# Interface mutations in a nanobody designed against a Tessaracoccus protein

The target is the Activator of Hsp90 ATPase homologue 1/2-like C-terminal domain-containing protein from Tessaracoccus.

Target sequence, possibly a single domain: MQTADPAADLTNLEVSLAVHKPLADVWSALMTPPGNEALLGTGGRLGSKGDDWRATDGSYGVTRSFHPMEQIRFSWHADGEAPRTVVDLRLSDQDGHTRLDLAQDRLPVDADLDALSSHWEDALTRLADLA

Starting nanobody, numbered sequentially: QVQLVESGGGLVQAGGSLRLSCAASGSIDSIKYMGWYRQAPGKERELVAAITSGGSTNYADSVKGRFTISRDNAKNTVYLQMNSLKPEDTAVYYCNFGISRRSGPFSYTMNYWGKGTPVTVSS

Structure prediction before any mutation:
């Protein structure tokens, strides 16, 4: 495993969660409007590749890729002045359950990683509870 | 939370030596990698040296043979021994840790940076 060698002025984080529910169930929940809002925040909608979305907390982004039961990738801004980051949510089967791996890249080196990881922890918890 | 504390920078004449230290504190289950980067005025931040949890090291070509990275796992600390210093080594040096931790059902891997320690090598 190669350690991350981030771009000289950028950093990253990853948050992982084991969900004791089948992969198909977690994916189905994610694809509902409440599931989209669990991930993106109230008002967030993934839509189709290339669609932009905005949550009521001011965050916004664009859906970049969409691979059923495997991966969703989207750009993410914390607010209208924040730089663009990239979020990659991967789903995988772990003995009949689901592992969620969320990676956020292109973060400024001075980003508050604790606050961001808590943000995504809350999102993944909402998704897991819904499923 | 994880906090990185750097020390050991300063002013030194060309040909001299400095030893940088960086310690991580906070909620840490494991450290995946540790490293040092530097940024000179007007330049991009560049890798100087890195060491993985398995002990593998990687050095920038410009510092090979002069700089040595090492670690103290008991103290969550990385060191950079800088020998035969040259004026072109003048920069702010930043430590960088890839840190894993667990909290309840969650696992985290996060890439933390120190605030930087300035190194000036006078001719």
């Amino acid at each position: 495993m190669q350690t991350a060698d981030p771009a000289a002025d950028l950093t990253n984080l990853e948050v992982s969660l084991a969900v004791h529910k089948p992969l198909a169930d977690v994916w189905s929940a994610l694809m509902t409007p409440p599931g989209n809002e669990a991930l993106l925040g109230t008002g967030g909608r993934l839509g189709s590749k290339g669609d932009d979305w905005r949550a009521t907390d001011g965050s916004y982004g664009v859906t970049r890729s969409f691979h059923p039961m495997e991966q969703i990738r989207f750009s993410w801004h914390a607010d209208g002045e924040a730089p663009r980051t990239v979020v990659d949510l991967r789903l995988s089967d772990q003995d009949g359950h689901t592992r969620l791996d969320l990676a956020q890249d292109r973060l400024p080196v001075d980003a508050d990683l604790d606050a961001l990881s808590s943000h995504w922890e809350d999102a993944l918890t909402r998704l897991a509870d819904l499923a | 939370q994880v906090q990185l504390v750097e020390s050991g920078g300063g002013l030194v004449q060309a040909g001299g030596s400095l030893r940088l230290s960086c310690a991580a504190s906070g909620s840490i289950d494991s450290i995946k990698y540790m490293g040092w980067y530097r940024q000179a005025p007007g330049k991009e931040r560049e890798l100087v040296a890195a060491i993985t949890s398995g002990g593998s090291t990687n050095y920038a070509d410009s510092v090979k043979g002069r700089f040595t990275i090492s670690r103290d796992n008991a103290k969550n600390t990385v060191y950079l021994q800088m020998n035969s210093l040259k004026p072109e080594d003048t920069a702010v040096y930043y430590c960088n840790f890839g840190i894993s931790r667990r909290s309840g059902p969650f696992s985290y891997t996060m890439n933390y940076w120190g605030k930087g320690t300035p190194v000036t090598v006078s001719s």

All structures and binding outcomes come from computational prediction of the interface, not from measurement.

## p.Phe106Tyr + p.Tyr112Phe

The CDR3 pair p.Phe106Tyr + p.Tyr112Phe is predicted to destabilize the complex severely relative to the starting design. Binder Phe106 originally lies against target Val15, Leu17, Glu121 and Leu124, while binder Tyr112 touches target Leu113 and hydrogen-bonds to Asp114. The variant adds a hydroxyl at a largely nonpolar site and removes one with a partner. It has no reliable modelled placement, and either change could be responsible.

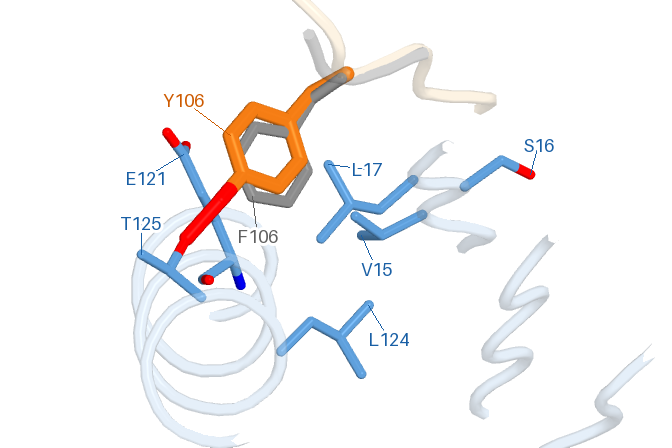
Close-up of p.Phe106Tyr with target Val15, Leu17, Glu121 and Leu124 (old side chain gray, new orange, target blue). Here and below, any dashes link polar atoms that lie close in one sampled model; the text follows the consensus of the predictions, so the two can differ.

## p.Phe106Asp + p.Tyr108Asn

With p.Phe106Asp + p.Tyr108Asn, computed binding goes down sharply. In the current lead, binder Tyr108 rests against target Val15 and Ser117 and hydrogen-bonds to Glu121. The new contacts are uncertain, but both rings are gone, and a carboxylate near target Glu121 would probably be repelled.

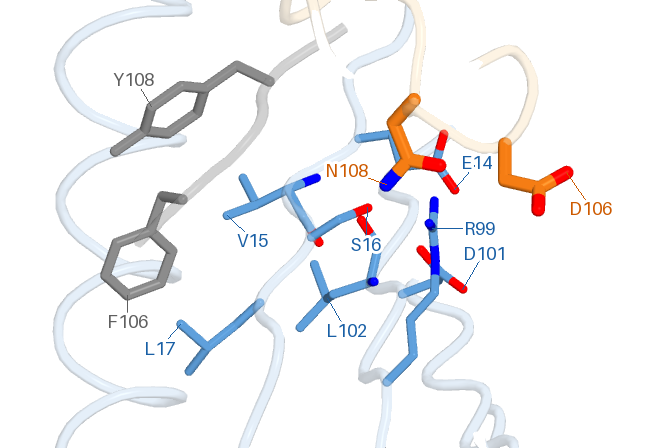
The p.Phe106Asp + p.Tyr108Asn variant overlaid on the earlier design's pose, with target Glu14, Val15, Ser16 and Leu17.

## p.Tyr33Ser + p.Thr52Ser

The combination p.Tyr33Ser + p.Thr52Ser is predicted to be neutral and is not kept. Shortening CDR1 residue 33 removes its contact with target Ala4, and CDR2 residue 52 has no persistent partner in either form. Framework Tyr37 and Leu47 now reach target Ala8 and Thr3, respectively, which may offset the loss.

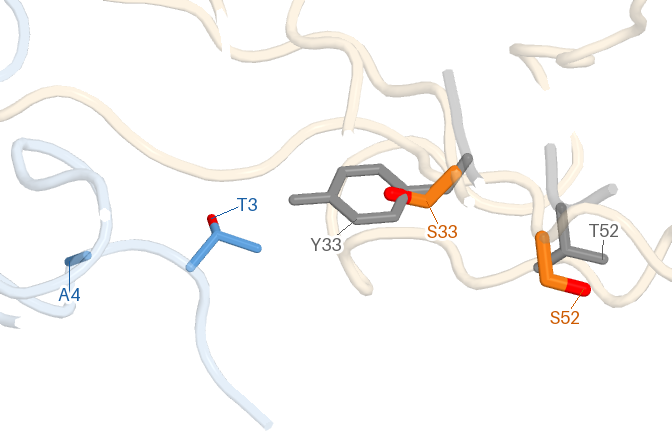
View of p.Tyr33Ser + p.Thr52Ser with target Thr3 and Ala4.

## p.Ser107Glu + p.Tyr112Arg

The p.Ser107Glu + p.Tyr112Arg variant is a poorer predicted binder. Binder residue 107 keeps its backbone hydrogen bond to target Ser16 and gains a salt bridge to Arg99. Binder Arg112, however, only grazes target Leu113 and Asp114, and binder Asn111 loses its backbone pairing with target Asn12. These losses appear to outweigh the new charge pair.

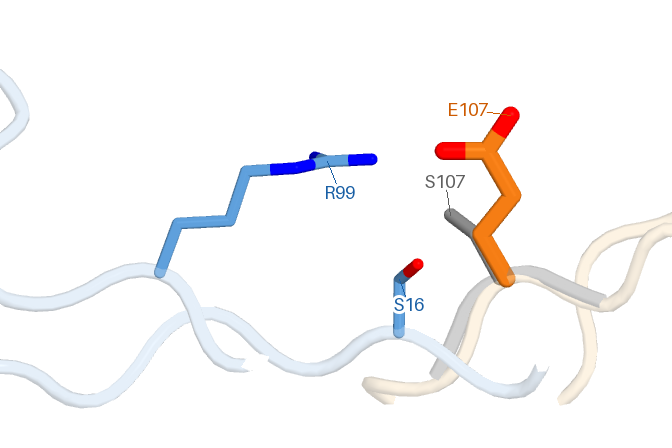
Detail of p.Ser107Glu with target Ser16 and Arg99.

## p.Lys32Tyr + p.Tyr108Phe

Together, p.Lys32Tyr + p.Tyr108Phe are predicted to impair binding greatly. Lys32 in CDR1 has no lasting target contact, whereas phenylalanine at binder position 108 lacks the hydroxyl that bonds to target Glu121. Losing that bond is a plausible cause, although the variant's placement is uncertain and neither mutation is tested alone.

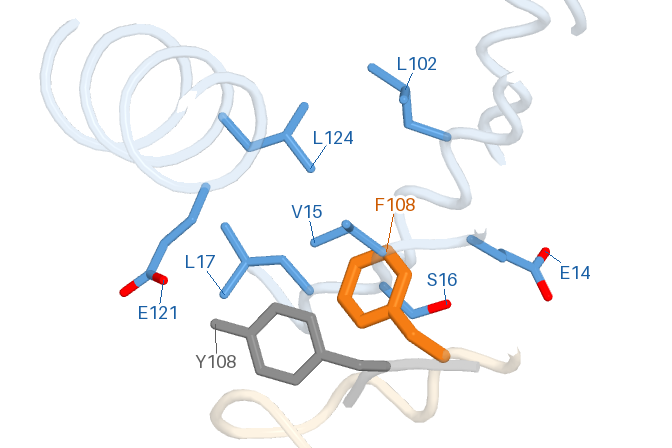
Overlay of p.Tyr108Phe on the earlier design's pose, with target Val15, Leu17 and Glu121.

## p.Thr52Tyr

On its own, p.Thr52Tyr is predicted to be deleterious. Binder Thr52 does not consistently touch the target, and the variant yields no dependable bound structure. The contacts therefore do not explain why this larger CDR2 side chain is disfavored.

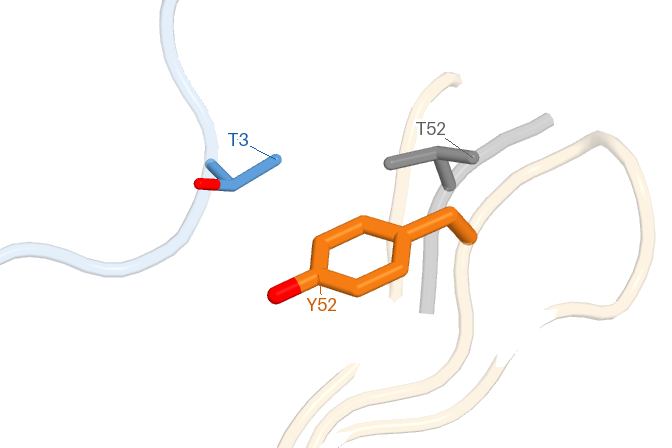
View of p.Thr52Tyr with target Thr3.

## p.Thr52Tyr + p.Phe106Tyr

Computed binding falls steeply for p.Thr52Tyr + p.Phe106Tyr. The new contacts cannot be assigned, but the decline exceeds that of p.Thr52Tyr alone. This suggests an added cost from placing a hydroxyl near target Leu17 and Leu124.

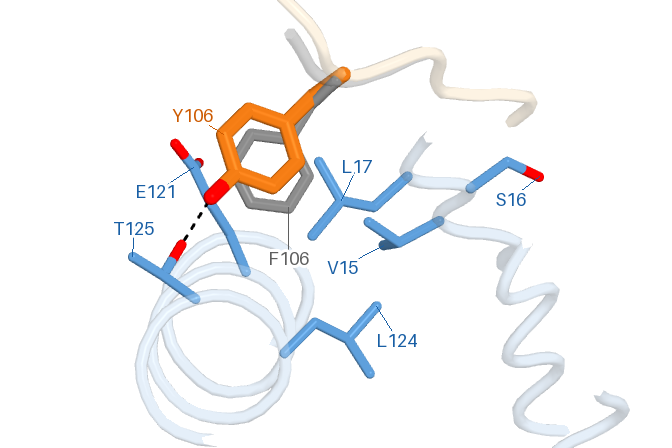
The p.Phe106Tyr site with target Val15, Leu17, Glu121 and Leu124.

## p.Asn111Tyr + p.Tyr112Lys

Introducing p.Asn111Tyr + p.Tyr112Lys gives a much poorer predicted binder. Asn111, near the end of CDR3, originally hydrogen-bonds to target loop residues Thr11 and Asn12. A bulky ring may disturb that fit, and lysine may be a poor substitute for tyrosine against target Leu113. Without a trustworthy model of the complex, both ideas are tentative.

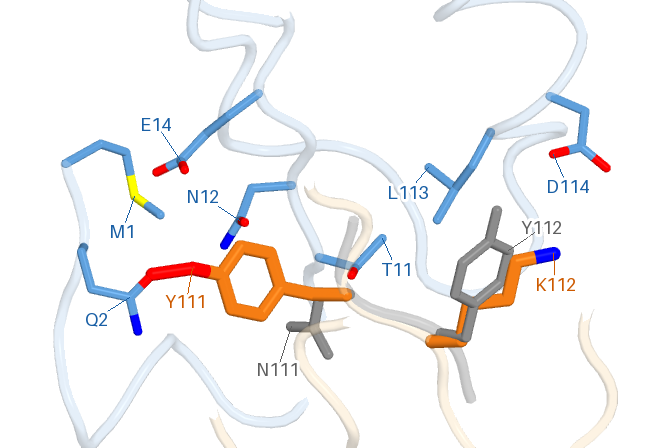
Detail of p.Asn111Tyr + p.Tyr112Lys with target Thr11, Asn12, Leu113 and Asp114.

## p.Phe106Thr

The single mutation p.Phe106Thr is predicted to be strongly deleterious. Threonine is short and partly polar, so it probably cannot cover the hydrophobic surface that phenylalanine occupies between the target strand (Val15, Leu17) and helix (Leu124). Its own contacts are unresolved.

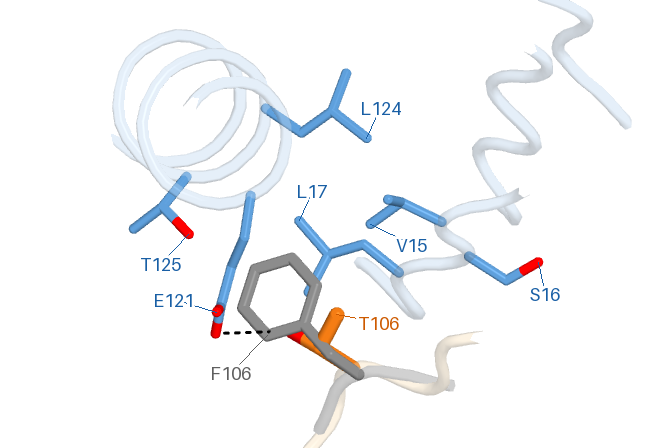
View of p.Phe106Thr with target Val15, Leu17 and Leu124.

## p.Phe106Tyr

By itself, p.Phe106Tyr is predicted to destabilize the complex markedly. No clear binding mode emerges, but the only chemical difference is a hydroxyl, which may be too polar or extend too far for the site around target Leu17 and Leu124. This mutation could account for both earlier pairs containing it. The starting design remains the current lead.

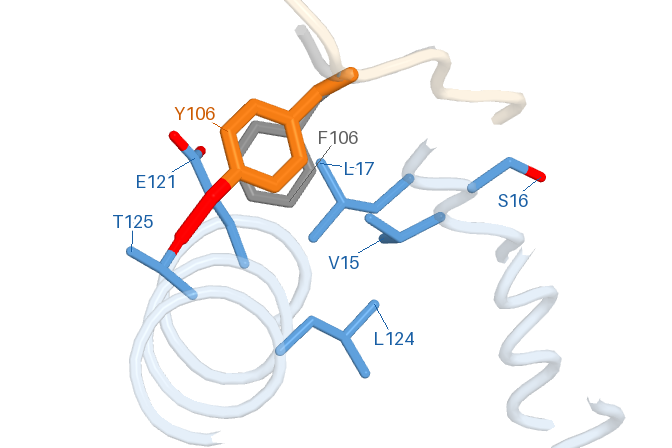
Close-up of p.Phe106Tyr with target Leu17, Glu121, Leu124 and Thr125.

## p.Gly98Leu + p.Tyr108Arg

With p.Gly98Leu + p.Tyr108Arg, computed binding goes up sharply, and the variant becomes the current lead. Where tyrosine offered a hydrogen bond to target Glu121, binder Arg108 forms salt bridges with target Asp114 and Glu121, hydrogen-bonds to Ser118 and lies along Ser117. Binder Ser103 also gains a bond to target Glu121. Positive charge appears well suited to this acidic helix face. Binder Leu98 makes no regular target contact but could restrict CDR3 flexibility, so neither mutation can take sole credit.

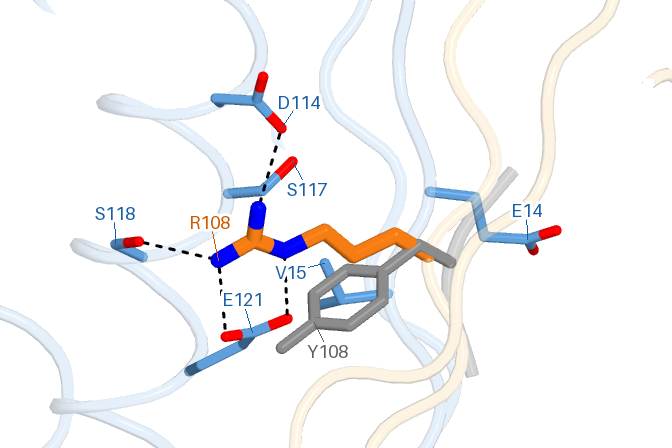
Detail of p.Tyr108Arg with target Asp114, Ser117, Ser118 and Glu121.

## p.Arg101Gln + p.Met110Thr + p.Asn111Asp

The CDR3 set p.Arg101Gln + p.Met110Thr + p.Asn111Asp is predicted to impair binding severely. In the current lead, binder Arg101 forms a salt bridge with target Asp114, which glutamine loses. Binder Thr110 still touches target Leu113 but trades Asp114 for Leu13. Binder Asp111 bonds to target Thr11 and Asn12 without the former backbone pairing to Asn12. A less positive loop probably suits this acidic surface poorly, though the effects cannot be separated.

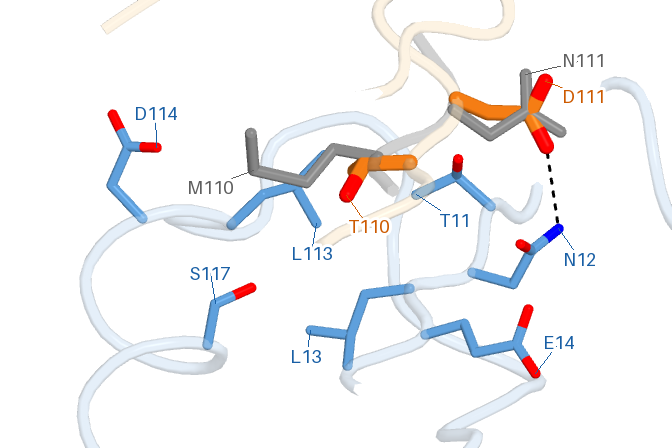
View of p.Met110Thr + p.Asn111Asp with target Thr11, Asn12, Leu13 and Leu113.

## p.Lys32Glu + p.Phe106Ile

Computed binding is essentially unchanged by p.Lys32Glu + p.Phe106Ile, so the current lead stands. Binder residue 32 still has no stable partner. Binder Ile106 keeps contact with target Leu17 and Glu121 but loses Leu124, while binder Pro105 gains a backbone hydrogen bond to target Ala18. An aromatic ring thus seems dispensable in this background.

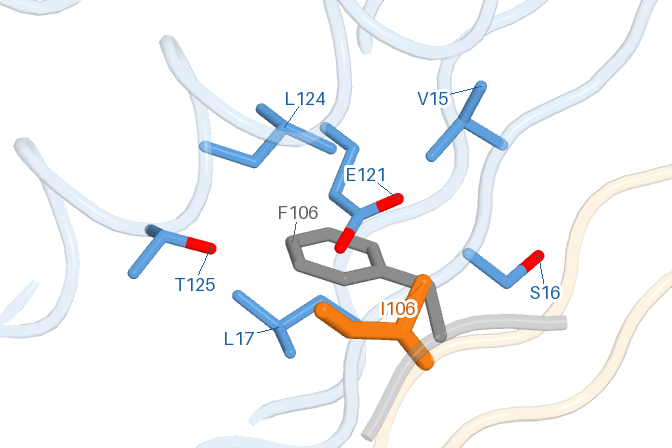
The p.Phe106Ile site with target Leu17, Glu121 and Leu124.

## p.Phe106Leu

The mutation p.Phe106Leu is predicted to stabilize the complex and is carried forward. Binder Leu106 sits against target Leu17 and Glu121, giving up Leu124. Binder Pro105 again pairs with the backbone of target Ala18, while binder Ser103 loses its bond to target Glu121. A smaller hydrophobic residue may let the loop settle along the target strand. Isoleucine makes similar contacts, so these do not explain leucine's advantage.

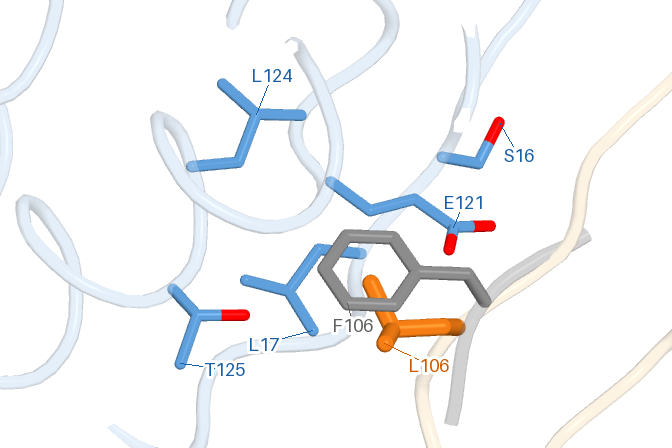
Close-up of p.Phe106Leu with target Leu17, Glu121 and Leu124.

## p.Pro105Asp + p.Ser107Tyr + p.Arg108Thr

The p.Pro105Asp + p.Ser107Tyr + p.Arg108Thr variant is a better predicted binder and becomes the current lead. Binder Asp105 retains the backbone bond to target Ala18, shifts its packing from Leu17 to Ala18 and adds a hydrogen bond to His20. Binder Tyr107 preserves the backbone pairing with target Ser16.

Binder Thr108 gives up arginine's salt bridges but contacts target Val15 and hydrogen-bonds to Glu121. Meanwhile, binder Arg101 gains a salt bridge to target Glu121 and a hydrogen bond to Ser118, apparently taking over the departed arginine's role. The gain belongs to the combination.

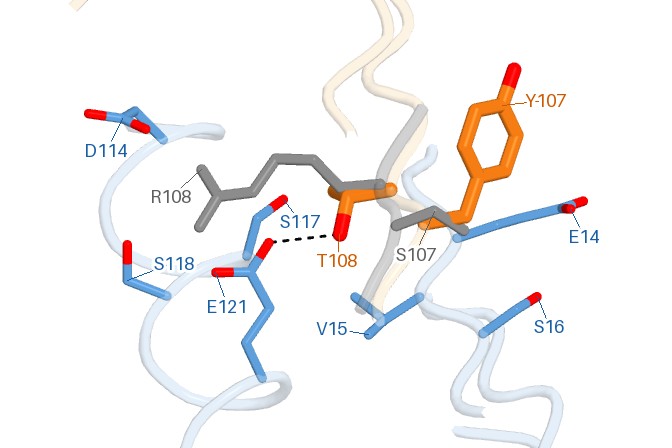
Detail of p.Ser107Tyr + p.Arg108Thr with target Val15, Ser16 and Glu121.

## p.Leu98Trp + p.Thr109Ile + p.Met110Ala

Adding p.Leu98Trp + p.Thr109Ile + p.Met110Ala is predicted to be deleterious, and the current lead is retained. Binder Trp98 only brushes target Asn12, and binder Ile109 keeps the backbone bond to target Glu14. Binder Ala110 touches target Leu13 and Leu113 but lacks methionine's contact with Ser117. Binder Arg101 also loses its salt bridge to target Asp114, for which a new hydrogen bond from binder Tyr112 may not compensate.

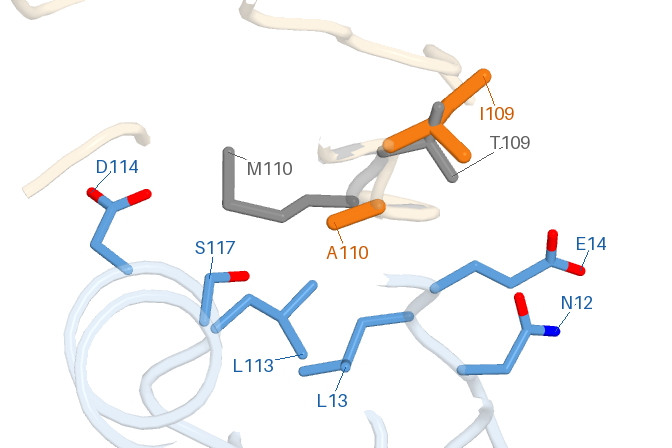
View of p.Thr109Ile + p.Met110Ala with target Leu13, Glu14, Leu113 and Ser117.

## Final design

The best design carries p.Gly98Leu + p.Pro105Asp + p.Phe106Leu + p.Ser107Tyr + p.Tyr108Thr, all in CDR3. It is a far better predicted binder than the starting nanobody, and its interface is modelled with confidence.

Final sequence: QVQLVESGGGLVQAGGSLRLSCAASGSIDSIKYMGWYRQAPGKERELVAAITSGGSTNYADSVKGRFTISRDNAKNTVYLQMNSLKPEDTAVYYCNFLISRRSGDLYTTMNYWGKGTPVTVSS

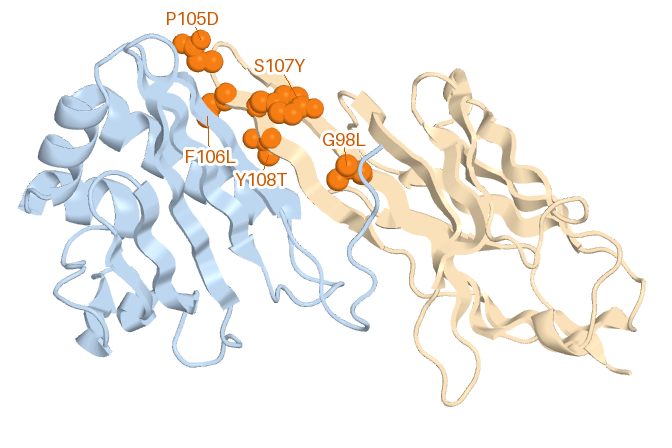
The whole final complex, with the target pale blue, the binder pale orange and side chains that differ from the start as orange spheres.

## What the predictions favor

The predictions favor a CDR3 that runs along the target strand, with binder residues 105, 107, 109 and 111 pairing through their backbones with target Ala18, Ser16, Glu14 and Asn12. Side chains can vary at 105 and 107 without breaking that pairing, whereas both variants replacing binder Asn111 fare poorly.

Binder position 106 prefers a sizeable nonpolar side chain against target Leu17, with leucine the best of those tried. The acidic target helix favors an arginine, at binder position 101 or 108, that reaches both Asp114 and Glu121. Every lead also has a polar group at binder position 108 engaging target Glu121. Binder Met110, Tyr112 and Trp113 supply hydrophobic cover for target Leu113 and Val109.

The clearest changes to avoid are tyrosine or threonine at binder position 106 and tyrosine at 52. Evidence from combined mutations also argues against aspartate at 106, phenylalanine at 108, small residues at 110, basic residues at 112 and loss of the salt bridge between binder Arg101 and target Asp114.